The target is an Alphaproteobacteria prolyl 4-hydroxylase alpha subunit Fe(2+) 2OG dioxygenase domain-containing protein.

Target sequence: MNDILVLDHVLGEAQRQRVWEFLDQPGWKHGAYSSDRPDAPRYSYKHFAGYQRSAQEDRDPDAIGNELAMMAPVIAEVWRELLRKPLKHQMLSRCYANSMPAGVGGGVHQDSDCREHLTAIYYPQAEWCADQGGETLFFSRNVAEVIKAVVPKPDRLVVFPGTIPHVARPIYGAGDTARITLMFKTLGRRSTGIAERRR

Starting minibinder sequence: MSEEEEIKELKKEFMERISEVDEENIKEEQGDKGFNEKQRKEIYKLKDKILKKFSKGDFTIEEIRELVKEFSEMVDKYPEENK

All structures and binding outcomes here are computed predictions, not measurements.

Could you tell me whether E28→K, Q30→F and D48→E improve the starting binder's predicted affinity?

Result: No, predicted affinity drops sharply. Reversing the charge at binder position 28 removes a salt bridge to target R53, a plausible cause. E48 retains the bridge to target R59, and F30 settles against target Y33. The starting binder remains the working design.

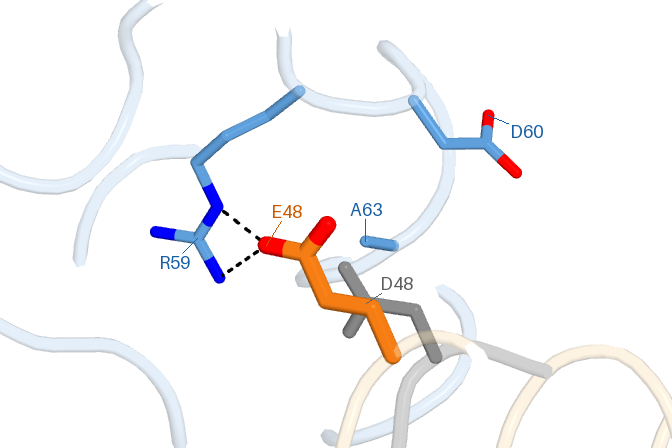
D48→E is shown with the old side chain gray, the new one orange, and target R59, D60 and A63 blue. Here and below, any dashes link polar atoms that lie close in one sampled model; the text counts only contacts that most of the models share.

How would you characterise the binding outcome of M15→F, E23→R, E29→S and D48→N?

Result: Severely impaired predicted binding. The design cannot be placed reliably and is dropped. It gives up the negative charges that pair binder E23 with target K29 and binder D48 with target R59, which may contribute.

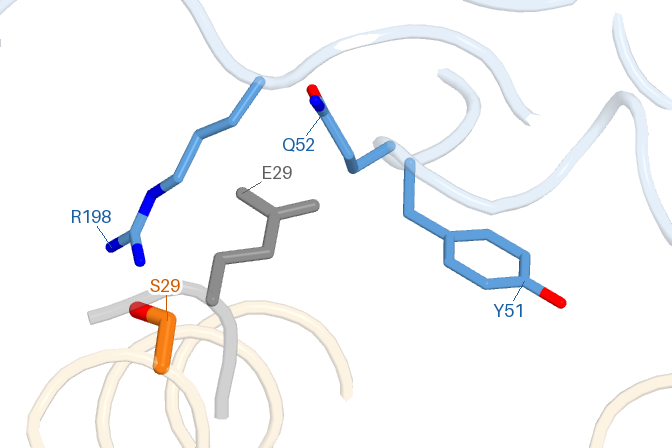
E29→S is overlaid on the earlier pose near target Y51 and Q52.

What's the likely effect of M15→F, N25→Y and G31→Y?

Result: Likely a large loss in binding, so none is kept. Binder M15 normally lies against target M70 and M71, and binder N25 against target Y51. Aromatic rings may crowd these first-helix sites, but there is no dependable pose to confirm it.

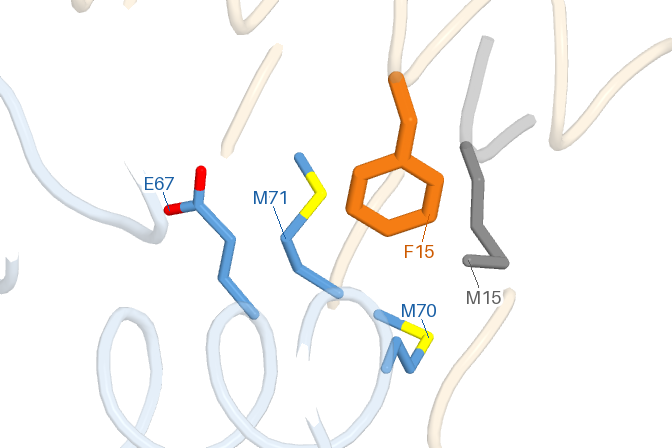
M15→F appears beside target E67, M70 and M71.

What binding outcome is expected from S19→E, F54→Y and S55→A relative to the working design?

Result: Likely improved, and all three join the working design. On the binder's second helix, Y54 preserves the ring contact with target M70, while A55 rests against target N66, which serine only grazes. Alanine's methyl group and helical preference may help, though no substitution is tested alone. Position 19 still just brushes target M71, and binder E29 releases target Q52.

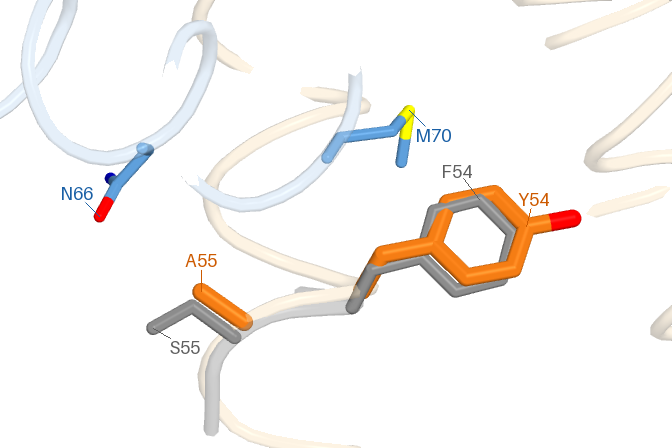
F54→Y and S55→A appear with target N66 and M70.

Is the design with M15→K, K27→R and I61→L predicted to bind more tightly than the working design?

Result: No, predicted binding is essentially unchanged, and the substitutions are left out. Binder K15 still lies along target M70 and M71, presumably because lysine's hydrocarbon stem can stand in for methionine. The other two positions make no lasting target contact.

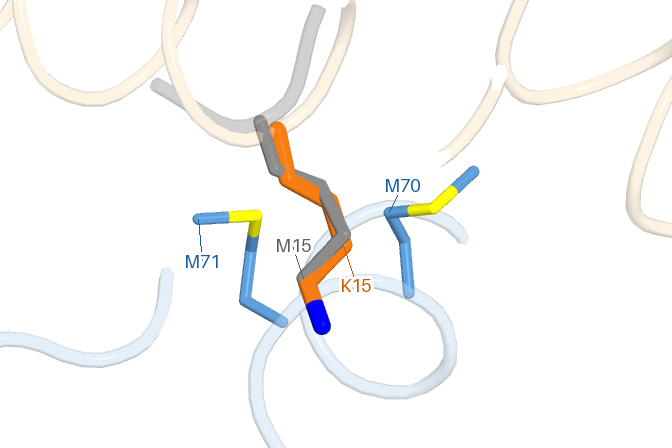
M15→K appears beside target M70 and M71.

Could you tell me whether D22→L, E28→L, E29→M and R40→Q improve predicted affinity?

Result: No, predicted affinity falls steeply, and the working design stands. No trustworthy pose emerges. Leucine cannot reproduce binder D22's side-chain hydrogen bond to target H47, and making three acidic residues greasy may suit this partly polar surface poorly.

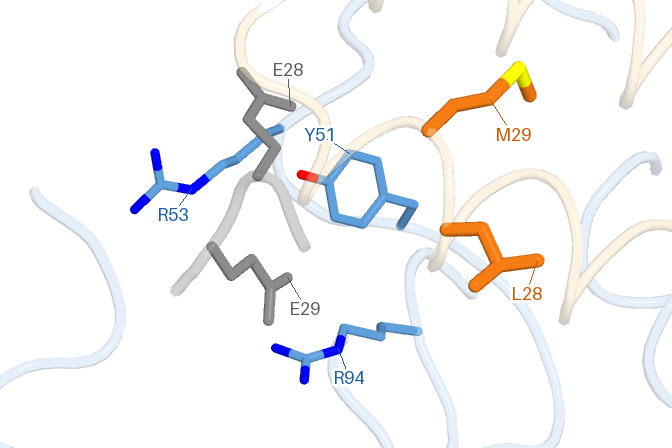
E29→M and E28→L are overlaid on the earlier pose near target Y51 and R53.

How would you characterise the binding outcome of Q30→H, R40→V, L51→F and K52→D?

Result: Greatly impaired predicted binding, so the design is set aside. Binder K52's salt bridge to target D60 becomes a close pairing of two negative charges, a likely penalty. V40 also loses arginine's contact with target Y51, while the larger binder F51 extends to target M71.

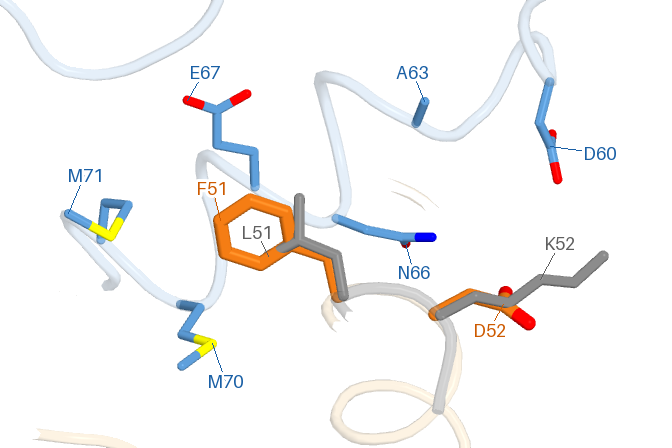
L51→F and K52→D appear with target D60, N66, E67, M70 and M71.

What's the likely effect of E23→Y, Q30→W, R40→Y and D48→Y?

Result: Likely a major loss in binding, and nothing carries forward. The binder's placement is uncertain, but neutral tyrosines at 23 and 48 cannot maintain the salt bridges to target K29 and R59. Four bulky rings may also be hard to accommodate.

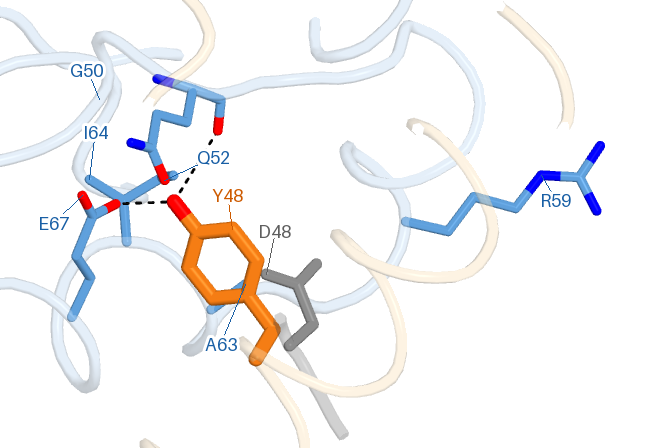
D48→Y appears among target R59, A63, I64 and E67.

What binding outcome is expected from I18→K, Q30→F and S72→K relative to the working design?

Result: Likely heavily impaired, so they are discarded. Binder K18 still touches target M71 and gains a salt bridge to target E67, but the pose shifts and binder K47 stops packing against that glutamate. Positions 30 and 72 lack steady contacts, suggesting that position 18 prefers a hydrophobic residue.

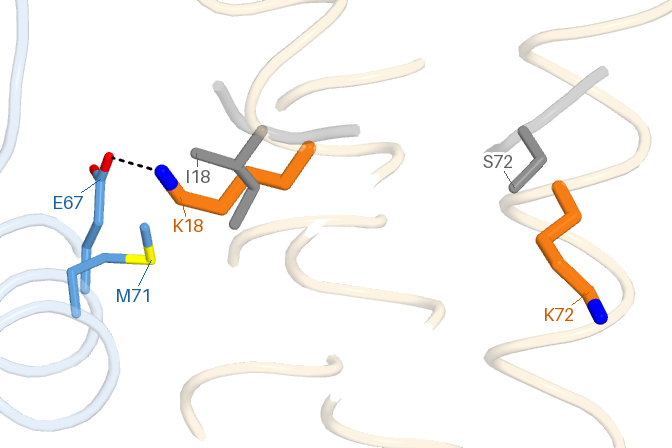
I18→K and S72→K are shown with target E67 and M71.

Is the design with K45→Q, D48→Y, K52→R and A55→L predicted to bind more tightly than the working design?

Result: No; predicted binding is much weaker, and the design is dropped. Binder Y48 lies against target A63 and I64 and hydrogen-bonds to target E67, but the salt bridges to target R59 and D60 both disappear, which may outweigh those contacts. Despite its positive charge, R52 does not take over lysine's role.

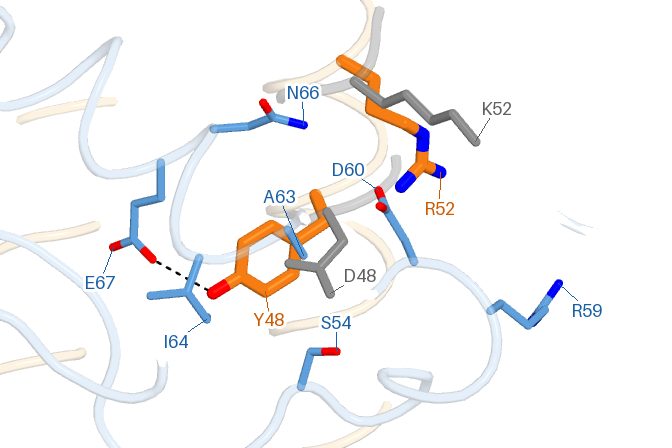
D48→Y and K52→R appear with target R59, D60, A63, I64 and E67.

Could you tell me whether I7→L, M15→K, E28→I and P79→I improve predicted affinity?

Result: Yes, predicted affinity improves, and all four enter the working design. Only K15 steadily touches the target, at M70 and M71 as before, so direct contacts do not explain the gain. Rearrangement elsewhere may: binder N25 and E29 engage target Q52, the latter by a hydrogen bond, while binder Y44 and D48 switch from target R59 to R53.

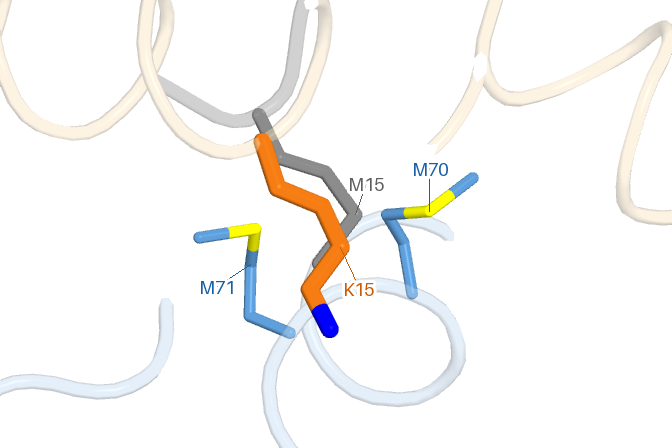
M15→K is shown against target M70 and M71.

How would you characterise the binding outcome of E19→Q, D48→E and K52→M?

Result: Impaired predicted binding, so the working design stays. Binder Q19 still meets target M71, but the longer E48 loses the salt bridge to target R53, and uncharged M52 loses the one to target D60. These losses, with that of binder E29's hydrogen bond to target Q52, plausibly explain the decline.

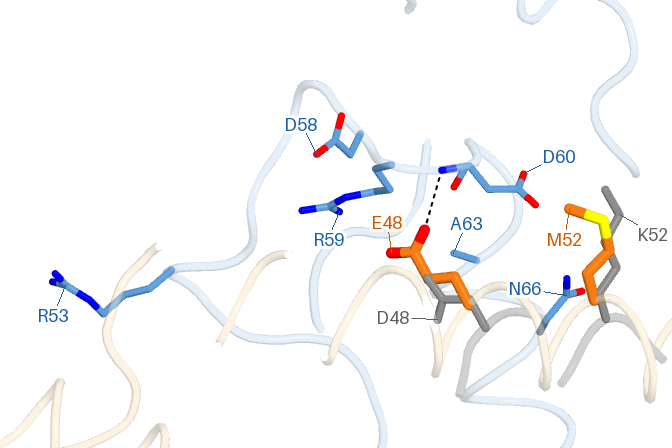
D48→E and K52→M appear with target R53, D60, A63 and N66.

What's the likely effect of F14→H, E19→K, I26→M and K52→R?

Result: Likely a steep loss in binding, and none is adopted. The substitutions alter the residues facing target M70, M71, Y51 and D60, respectively. Polar histidine may partner methionine less well than phenylalanine does, but without a reliable pose the cause stays open.

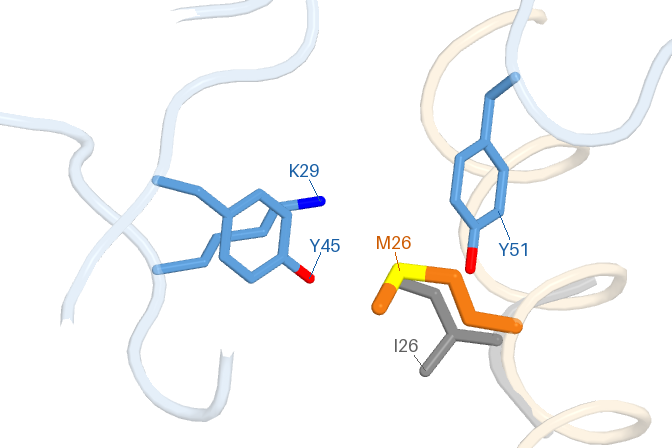
I26→M is overlaid on the earlier pose near target K29, Y45 and Y51.

What binding outcome is expected from F14→T, E19→P and D48→N relative to the working design?

Result: Likely severely impaired; the design has no convincing placement and is rejected. Each substitution could contribute: threonine removes the ring beside target M70, proline tends to break helices, and asparagine lacks the charge that pairs with target R53.

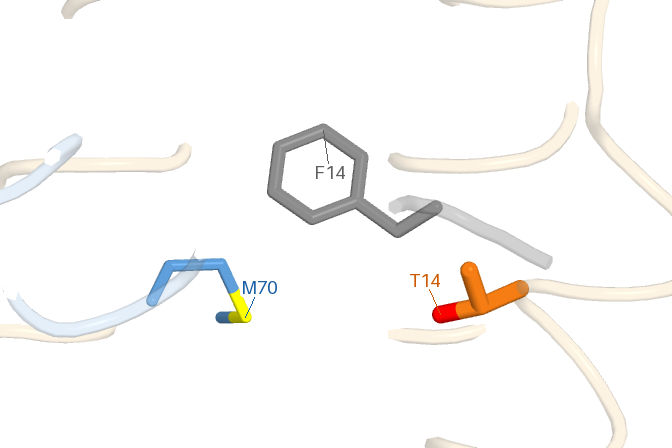
F14→T is overlaid on the earlier pose beside target M70.

Is the design with E29→I, Y44→E, D48→E and L51→M predicted to bind more tightly than the working design?

Result: No; predicted binding is far weaker, so nothing is kept. Binder positions 29 and 44 lose their hydrogen bonds to target Y51 and Q52, probably a costly change. E44 and E48 both pair with target R59, but sit near the like charges of target E67 and D60, respectively. M51 preserves leucine's contacts.

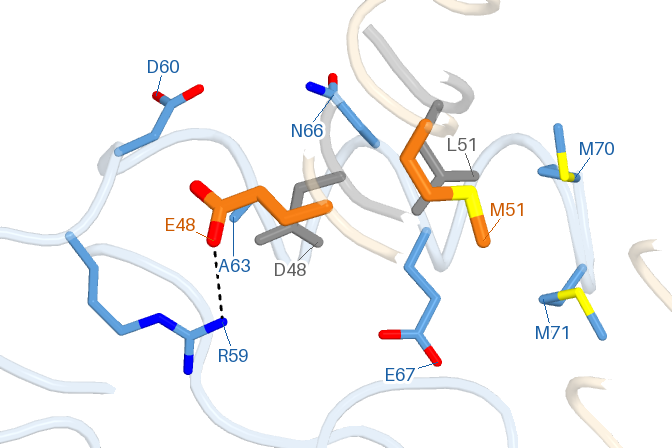
L51→M and D48→E appear with target R59, D60, N66, E67 and M70.

Could you tell me whether K15→N, D48→W and K52→N improve predicted affinity?

Result: No, predicted affinity plunges, and the working design remains. The binder adopts a different pose, with W48 against a patch including target L7, V10 and L82. Removing the charged partners of target R53 and D60 may leave the original site poorly anchored.

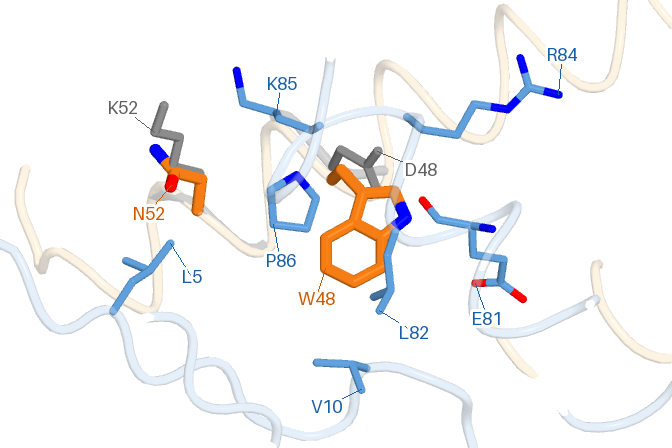
D48→W and K52→N appear near target V10, E81, L82 and K85, with the old binder overlaid on the new pose.

How would you characterise the binding outcome of F14→L, I26→F, K47→R and L51→M?

Result: Strongly impaired predicted binding, so these are not retained. All four positions keep their target partners, and binder R47 adds packing against target E67. The contacts do not explain the loss, though side-chain shape may matter.

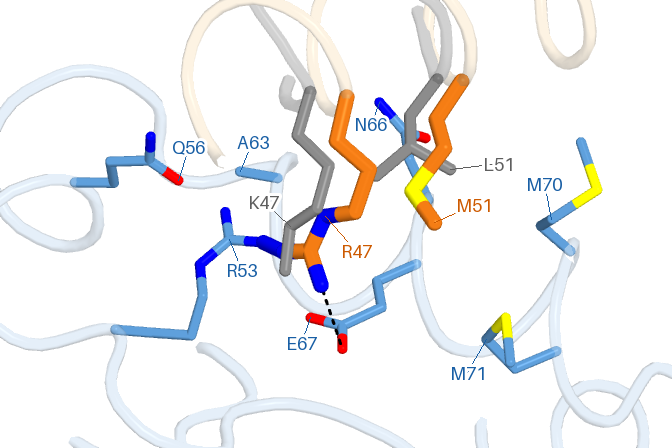
L51→M and K47→R appear with target R53, N66, E67 and M70.

The best design overall carries I7→L, M15→K, S19→E, E28→I, F54→Y, S55→A and P79→I, and is predicted to bind far better than the start, with a confidently modelled interface.

Final sequence: MSEEEELKELKKEFKERIEEVDEENIKIEQGDKGFNEKQRKEIYKLKDKILKKYAKGDFTIEEIRELVKEFSEMVDKYIEENK

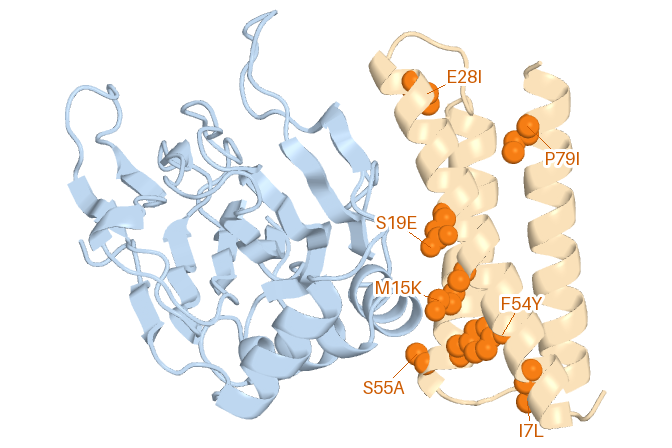
The final complex shows the target pale blue, the binder pale orange, and side chains that differ from the start as orange spheres.

What does this target want from a binder?

The predictions favor two helices that cover target M70 and M71 with nonpolar surface: binder F14, I18, L51 and Y54, with a long side chain such as lysine or methionine at 15. Nearby, binder E19 meets target M71 and a small alanine at 55 meets target N66. At the target's Y51–R53 loop, they favor packing from binder N25 and I26 and hydrogen bonds from binder E29 and Y44. Complementary charges complete the interface, with binder E23, K47, D48 and K52 pairing with target K29, E67, R53 and D60, respectively.

Every design that replaces binder D48 or K52 has weaker predicted binding, even when the charge is conserved. The predictions also disfavor designs that reverse paired charges, replace binder F14 or L51, put lysine at 18 or proline at 19, or add aromatic rings along the interface. Because the substitutions always come in groups, these individual preferences remain inferences.